The target is acyl-CoA binding protein 4, a eukaryotic member of a family that carries fatty acyl-CoA esters. Its site combines a helical surface rich in aromatic side chains with a neighboring hydrophobic loop, bordered by charged residues.

Target sequence: MVSFEEAAELAKNFSKKPTDSEFLEFYGLFKQATVGDVNIDKPGILDLKKKAMYEAWNAHKGLSKDAAKEAYVKVYEKYAPKYA

Starting minibinder, 93 residues: SSFLDSLSSSERKEYKKMLKIVIPKIKKEIPKTKKELKKAKKDLKKAKKELKKNPTSTTKKAVTTISETIFDLEAQLIYLTSKLKIYQAHQKQ

Modelled complex:
Amino acid sequence: MVSFEEAAELAKNFSKKPTDSEFLEFYGLFKQATVGDVNIDKPGILDLKKKAMYEAWNAHKGLSKDAAKEAYVKVYEKYAPKYA
Amino acid sequence: SSFLDSLSSSERKEYKKMLKIVIPKIKKEIPKTKKELKKAKKDLKKAKKELKKNPTSTTKKAVTTISETIFDLEAQLIYLTSKLKIYQAHQKQ
């Protein structure tokens, strides 16, 4: 099993682009793993930048940083055969 | 659509009113996000070259910071393009 840091670097260098849904799963877990729980209030409909960040990140609220790192590595291992 | 069908008549009217405001904002934000992403990718290439020349904590942090900015911008672009498609389809109903 690769480390979180290795998985994050390898996922950035995938030879094929993941689907939008898969990309957002990597993104949300990365934010949870590196920052922890979402740290902005639920933004209003017109705050488009914050909404994008919030939706993918908030899906993982409550996971510890270590649990989120572990989940990230599992997601990487799931998709690496397709995209590495 | 099944979402619009789930709304009352008054709720549907308010939703369509919101779409008239939000759709133009998304359309303007997408090209701004693409420009920011292009610039950040150029900056990443420069930062990676500097890291190879001089591997320090400063050059490592520069690459990490820009990489995280790129990740945020890529997620933003996906969100905006997905929402635009959905909202435009609802607007036509």
């Amino acid at each position: 099993m690769v480390s979180f840091e290795e998985a994050a670097e390898l996922a950035k260098n995938f030879s094929k682009k993941p689907t939008d849904s898969e990309f957002l799963e990597f993104y949300g877990l990365f934010k949870q793993a590196t920052v922890g729980d979402v740290n902005i209030d639920k933004p209003g409909i017109l705050d488009l930048k914050k909404k994008a960040m919030y939706e993918a990140w908030n899906a993982h609220k409550g996971l510890s940083k270590d649990a989120a790192k572990e989940a990230y590595v599992k997601v990487y291992e799931k998709y690496a055969p397709k995209y590495a | 659509s099944s979402f619009l069908d789930s709304l009352s008549s008054s709720e549907r009217k308010e939703y369509k009113k919101m779409l008239k405001i939000v759709i133009p904002k998304i359309k303007k934000e997408i090209p701004k996000t693409k420009k920011e992403l292009k610039k950040a990718k150029k900056d990443l290439k420069k930062a990676k070259k500097e890291l190879k020349k001089n591997p320090t904590s400063t050059t490592k942090k520069a690459v990490t910071t820009i990489s995280e900015t790129i990740f945020d911008l890529e997620a933003q672009l996906i969100y905006l393009t997905s929402k635009l498609k959905i909202y435009q389809a609802h607007q036509k109903q």

The binder's first helix lies against target Ile45, Leu46, Leu48 and Lys49. Its second covers target Phe23, Leu24, Tyr27 and Phe30 and reaches across to Ala52. Every structure and binding effect here is computed rather than measured. Each candidate is built from, and compared with, the best design so far, called the incumbent.

Would the binder replacement p.Leu80Met tighten or loosen the grip on the target?

Prediction: Tighten it, and this candidate becomes the incumbent. On the second helix, methionine touches target Leu48 just as leucine does, while binder Lys25 gains contact with target Leu48, and binder Glu29 and Thr33 with target Lys49. The more flexible side chain may let the first helix settle closer.

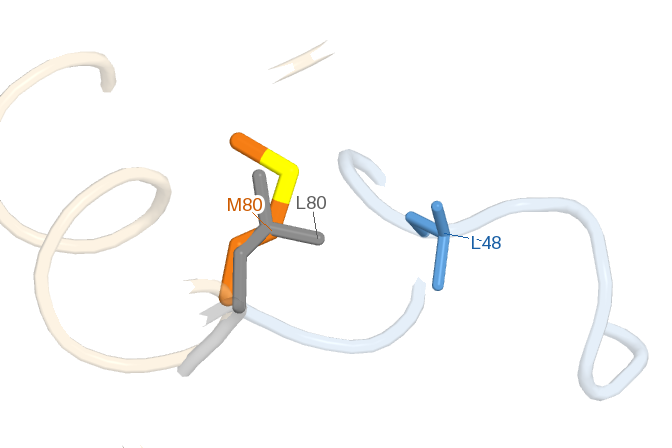
Replacement p.Leu80Met beside target Leu48, with the old side chain gray, the new one orange and target residues blue. Each close-up shows one of several predicted models, with close polar atoms joined by dashes; the description keeps to bonds found in a majority of the models.

How would you describe the impact of p.Lys25Arg on binding?

Prediction: Negligible, most likely, so lysine stays. Both first-helix side chains rest against target Leu46 and Leu48. Arginine adds a hydrogen bond to the Leu46 backbone, perhaps worth little more than the bonds to water it displaces.

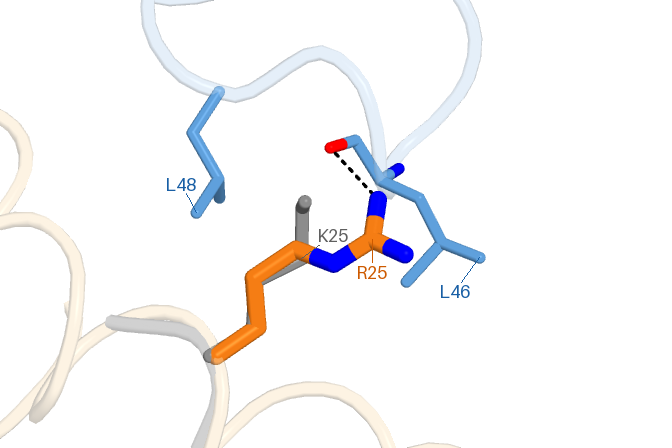
Replacement p.Lys25Arg beside target Leu46 and Leu48.

Could p.Phe71Met boost the binder's affinity for the target?

Prediction: No, binding likely stays level, and the incumbent stands. On the second helix, phenylalanine meets target Phe23, Phe26, Tyr27 and Phe30, whereas methionine reaches only the last two. A flexible hydrophobic side chain apparently serves this aromatic patch about as well as a ring.

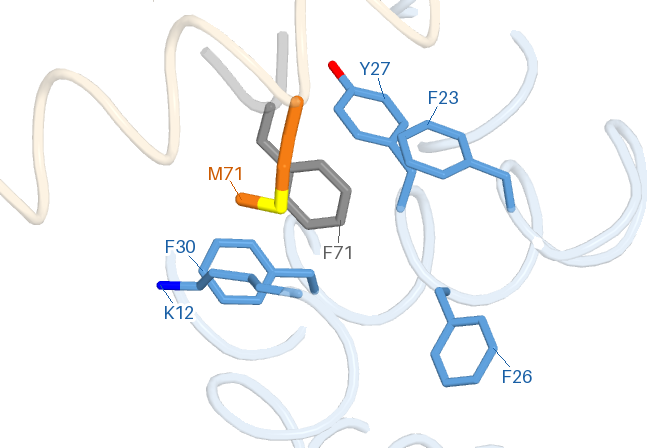
Replacement p.Phe71Met among target Phe23, Phe26, Tyr27 and Phe30.

Would p.Ala75Gly strengthen or weaken the hold on the target?

Prediction: Weaken it greatly, so alanine stays. Its methyl group sits against target Tyr27, while glycine only grazes target Phe23, Leu24 and Ala52. Removing the methyl probably leaves a gap in the middle of the interface, and glycine may also destabilize the second helix.

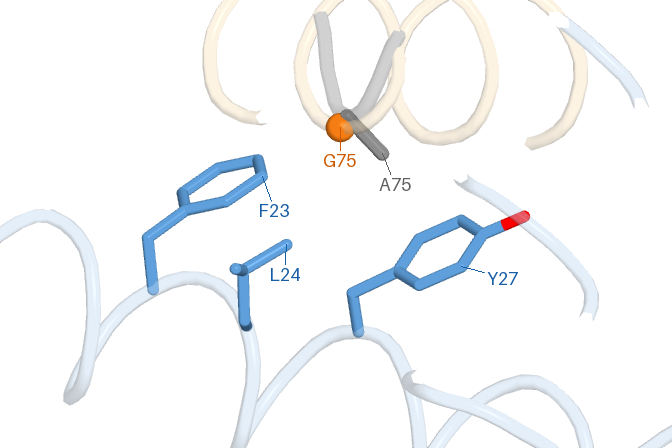
Replacement p.Ala75Gly facing target Phe23, Leu24 and Tyr27.

What impact would you expect from p.Ala75Phe?

Prediction: Strongly negative, most likely, and the candidate is dropped. Alanine fits against target Tyr27, but with phenylalanine the binder cannot be placed reliably, so there are no new contacts to read. The ring is plausibly too large for the space.

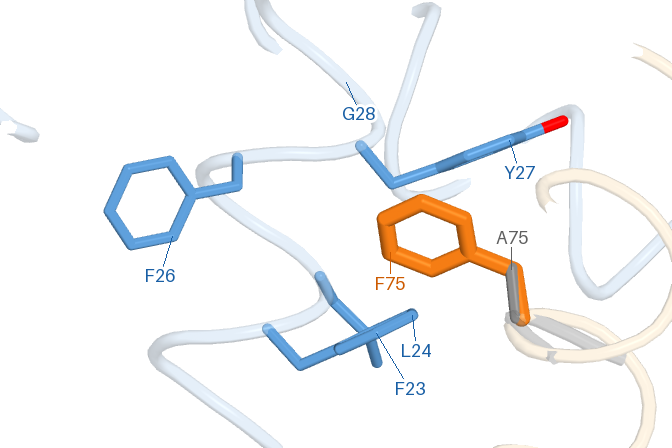
Replacement p.Ala75Phe laid onto the incumbent's pose, near target Phe23, Leu24, Tyr27 and Gly28.

Could p.Ile21Val, p.Ile30Arg and p.Thr81Lys together raise affinity?

Prediction: Yes, they likely boost binding, and all three enter the incumbent. On the first helix, Val21 keeps isoleucine's contact with target Leu46, and position 30 has no steady partner before or after. On the second, Lys81 forms a salt bridge with target Asp20, where threonine makes no lasting contact.

Binder Val22 also gains target Leu46, binder Glu29 moves from target Lys49 to Leu48, and binder Met80 loses its packing there. The new charge pair is an appealing explanation, but no replacement can be credited alone.

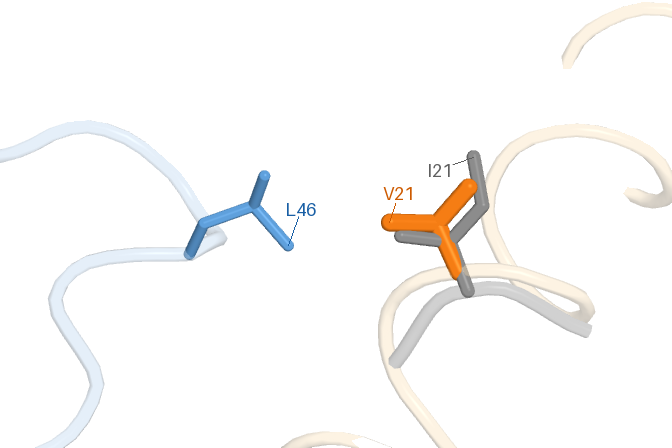
Replacement p.Ile21Val beside target Leu46.

On this new incumbent, would p.Lys25Arg tighten or loosen the grip?

Prediction: Neither, likely, and lysine is kept. Arginine again preserves the contacts with target Leu46 and Leu48 and bonds to the Leu46 backbone. In both settings, an extra hydrogen bond brings no clear predicted benefit.

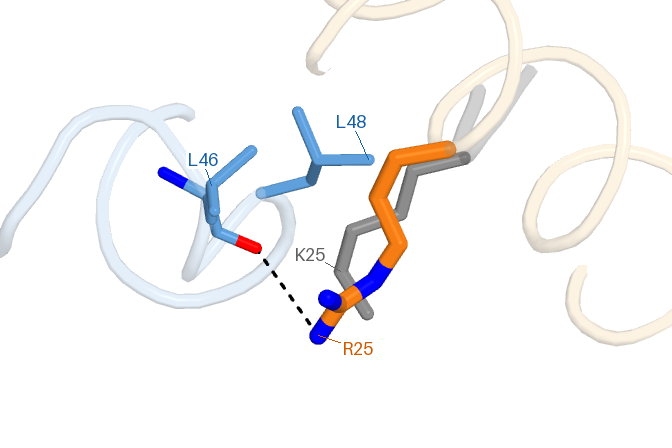
Replacement p.Lys25Arg against target Leu46 and Leu48.

How would you judge the effect of p.Gln76Ala on binding?

Prediction: Negligible, most likely, leaving the incumbent in place. This second-helix glutamine touches target Lys49 and Ala52, and alanine keeps only Lys49. Binder Met80 regains target Leu48 as binder Asp72 loses target Met53. Glutamine's long polar side chain appears dispensable.

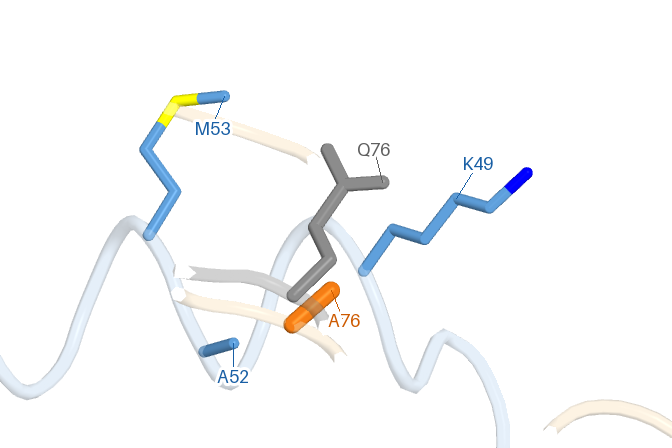
Replacement p.Gln76Ala near target Lys49, Ala52 and Met53.

Could p.Gln76Ser improve affinity?

Prediction: No, binding likely stays level, and glutamine remains. Serine retains target Lys49 and gives up Ala52, with the same shifts elsewhere as alanine. Its hydroxyl seems to add nothing useful.

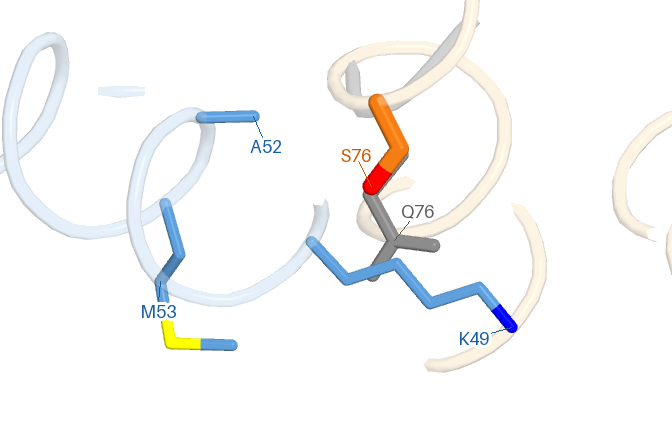
Replacement p.Gln76Ser near target Lys49, Ala52 and Met53.

Would p.Ile78Asp firm up or loosen the hold?

Prediction: Loosen it severely, so isoleucine stays. From the second helix, it lies against target Asp20, Phe23 and Leu24, whereas the aspartate candidate has no dependable bound arrangement. A carboxylate here would probably sacrifice hydrophobic packing and repel target Asp20.

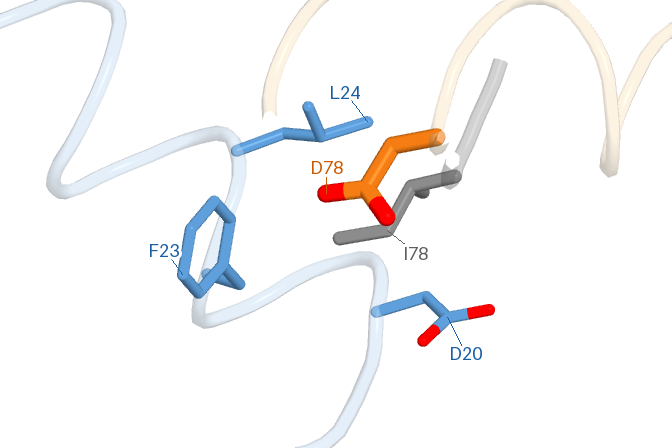
Replacement p.Ile78Asp laid onto the incumbent's pose, beside target Asp20, Phe23 and Leu24.

How would you describe the joint impact of p.Thr33Gln, p.Phe71Met and p.Gln76Trp?

Prediction: Very negative, most likely, and none is kept. Binder Gln33 loses threonine's contact with target Lys49, and binder Met71 keeps only target Tyr27 and Phe30. Binder Trp76 touches target Leu48 and Lys49 instead of Lys49 and Ala52. The first helix sheds further contacts, including the salt bridge from its Glu36 to target Lys49.

Since p.Phe71Met alone is tolerated in an earlier incumbent, suspicion falls on the other two replacements or on the combination.

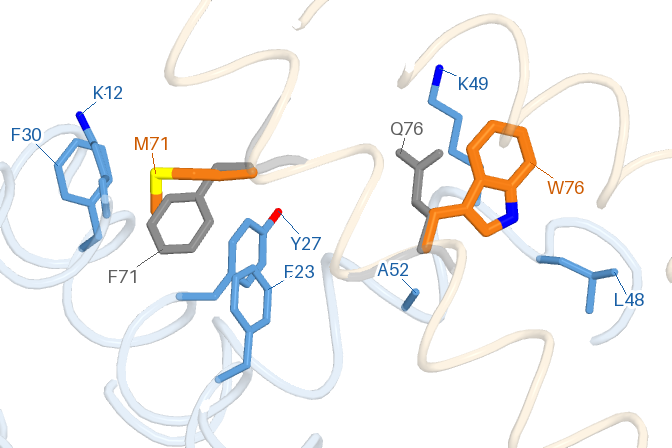
Replacements p.Phe71Met and p.Gln76Trp with target Phe23, Tyr27, Phe30, Leu48, Lys49 and Ala52.

Could p.Met18Tyr, p.Phe71Tyr and p.Lys81Glu boost affinity?

Prediction: No, binding likely holds steady, as does the incumbent. On the first helix, Tyr18 keeps methionine's contact with target Ile45, adds a hydrogen bond to its backbone and reaches Leu46. Binder Tyr71 trades target Phe26 for Lys12, while the charge reversal at binder position 81 removes the salt bridge to target Asp20. Gains and losses may cancel, or each may be small.

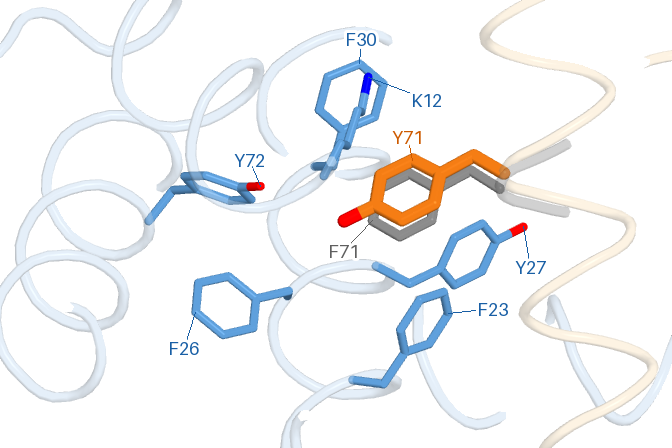
Replacement p.Phe71Tyr among target Lys12, Phe23, Phe26, Tyr27 and Phe30.

Would p.Val22Ala, p.Ile26Leu and p.Gln76Asn tighten or loosen the grip?

Prediction: Loosen it greatly, and the candidate is set aside. Binder Val22 rests on target Leu46, which alanine hardly reaches, while binder Leu26 preserves isoleucine's contact with target Leu48. Binder Asn76 bonds to the backbone of target Lys49 and exchanges Ala52 for Met53.

Binder Val21 and Lys25 also lose target Leu46. Poorer packing around that hydrophobic loop residue may explain the result, though the three replacements cannot be separated.

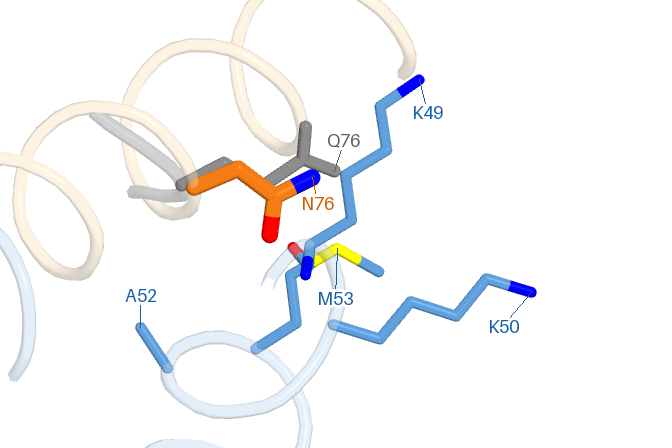
Replacement p.Gln76Asn near target Lys49, Lys50, Ala52 and Met53.

What effect would p.Ile78Gln have on binding?

Prediction: A negative one, most likely, so isoleucine remains. Glutamine reaches the same target residues, Asp20, Phe23 and Leu24, but its polar amide is presumably a poorer partner for the two hydrophobic ones. Farther away, binder Val22 loses target Leu46 and binder Glu68 loses target Phe30.

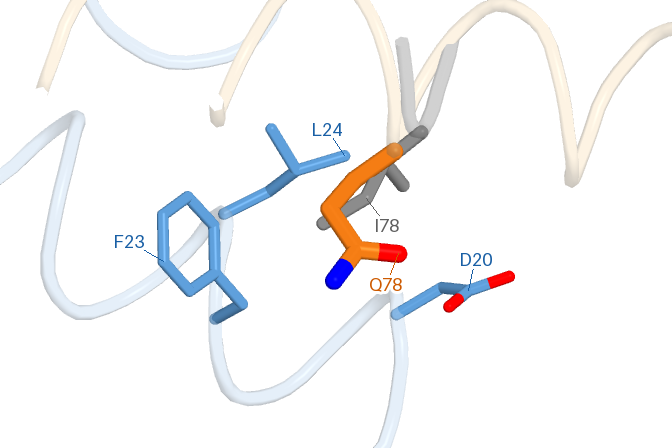
Replacement p.Ile78Gln beside target Asp20, Phe23 and Leu24.

Could p.Glu68Tyr, p.Ala75Gly and p.Met80Ala increase affinity?

Prediction: No, they likely reduce binding sharply, and the incumbent stands. The binder adopts a different pose. Where its second-helix Glu68 touches target Phe30, tyrosine also reaches target Phe4 and Thr34 and forms a hydrogen bond with Glu5. Binder Ala80 meets target Lys49, which methionine only brushes, but binder Gly75 loses target Tyr27. Glycine is a plausible culprit, given its predicted cost alone.

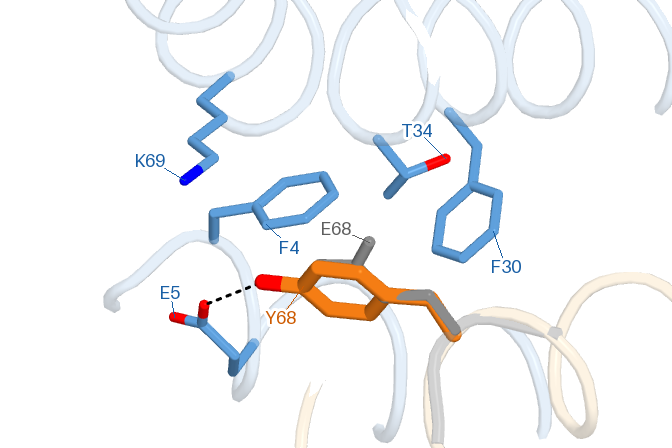
Replacement p.Glu68Tyr, with the old binder laid onto the new pose, near target Phe4, Glu5, Phe30 and Thr34.

Would p.Phe71Trp, p.Leu73Phe and p.Ala75Gly strengthen or weaken the hold?

Prediction: Weaken it, so none carries forward. Binder Trp71 swaps target Phe26 for Lys12, and binder position 73 goes from skimming target Lys49 to having no steady partner. Binder Gly75 again gives up target Tyr27, while binder Asp72 loses target Lys31 and Met53. The larger rings apparently cannot fully make up for the missing methyl.

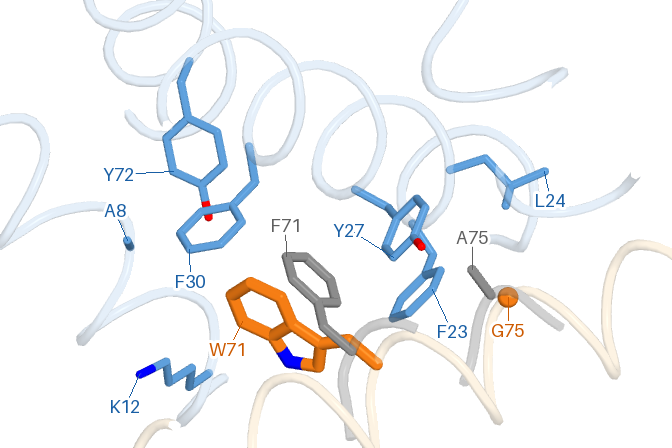
Replacements p.Phe71Trp and p.Ala75Gly with target Lys12, Phe23, Leu24, Tyr27 and Phe30.

How would you describe the impact of p.Asp72Ile?

Prediction: Negative, most likely, and aspartate stays. From the second helix, it makes a hydrogen bond to target Tyr27 and a salt bridge to target Lys31. Isoleucine preserves the packing against target Tyr27 and Met53 but can make neither polar interaction, which suggests that this spot needs more than hydrophobic contact.

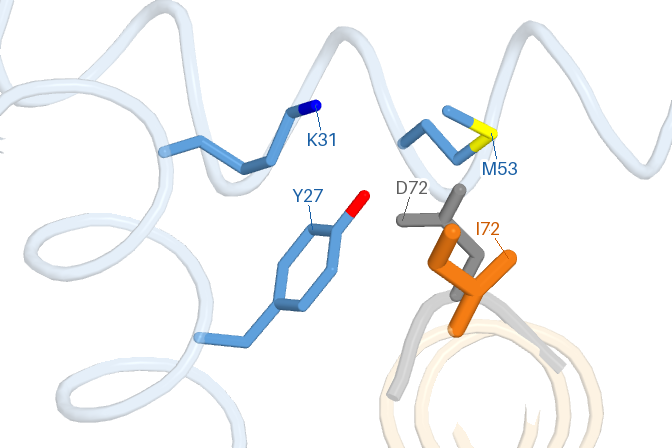
Replacement p.Asp72Ile beside target Tyr27, Lys31 and Met53.

Could p.Ala75Val boost the binder's affinity?

Prediction: Yes, it likely boosts binding, and valine joins the incumbent. Alanine touches only target Tyr27, whereas valine also reaches Phe23, Leu24 and Ala52. It seems to fill a hollow that glycine leaves empty and phenylalanine overfills. The predicted gain comes even though binder Asp72 loses its salt bridge to target Lys31 and its packing against Tyr27, while keeping the hydrogen bond.

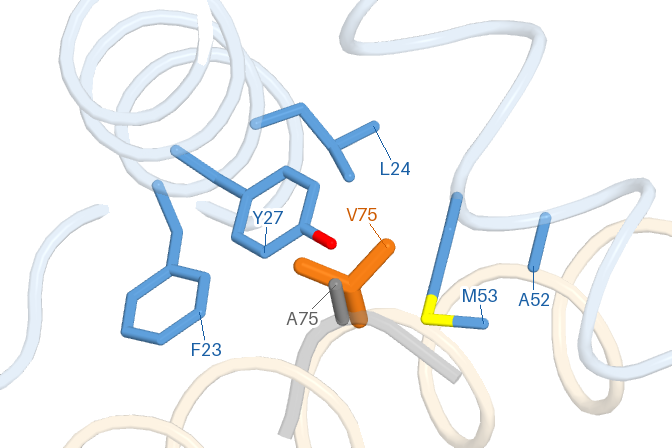
Replacement p.Ala75Val among target Phe23, Leu24, Tyr27, Ala52 and Met53.

Would p.Glu29Ile, p.Thr33Arg and p.Tyr79Asp tighten or loosen the grip?

Prediction: Loosen it greatly, and the incumbent is retained. Beforehand, binder Glu29 touches target Leu48, binder Thr33 touches target Lys49, and second-helix Tyr79 covers target Lys51 and Ala52. Afterward, no trustworthy placement emerges, so contacts cannot settle the cause. Losing the tyrosine ring or bringing arginine near the positive target Lys49 could each contribute.

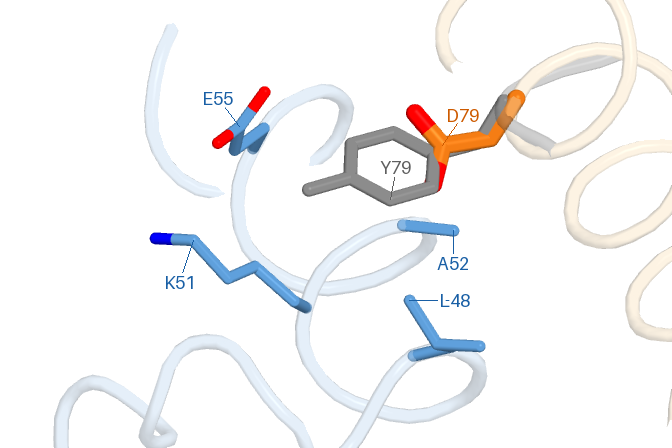
Replacement p.Tyr79Asp laid onto the incumbent's pose, near target Leu48, Lys51, Ala52 and Glu55.

The best design overall therefore carries p.Ile21Val, p.Ile30Arg, p.Ala75Val, p.Leu80Met and p.Thr81Lys. It is predicted to bind far better than the starting design, and its interface is modelled with confidence.

Final sequence: SSFLDSLSSSERKEYKKMLKVVIPKIKKERPKTKKELKKAKKDLKKAKKELKKNPTSTTKKAVTTISETIFDLEVQLIYMKSKLKIYQAHQKQ

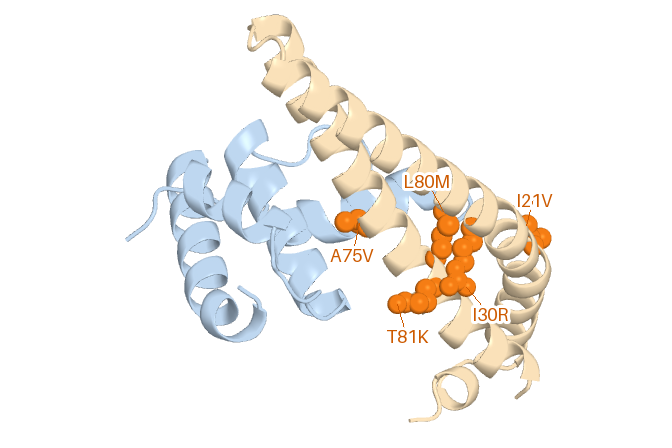
The whole final complex, with the target pale blue, the binder pale orange and side chains that differ from the start as orange spheres.

What, then, does this target want from a binder? On the second helix, the predictions favor a compact hydrophobic core, with valine at 75 and isoleucine at 78 against target Phe23 and Leu24, and aspartate at 72 bonding to target Tyr27. Binder position 71 covers the aromatic patch with phenylalanine or methionine, and position 76 tolerates small side chains. Methionine is favored over leucine at 80, although it ends with no steady target contact. Binder Tyr79 and Lys81 flank the core, but neither is tested alone.

On the first helix, the favored designs surround target Leu46 and Leu48 with binder Val21, Val22, Ile26 and the long side chain of Lys25, and pair binder Glu36 with target Lys49. The predictions argue against combinations that strip those contacts, and against glycine or a large ring at binder position 75, polar side chains at 78 and a purely hydrophobic one at 72.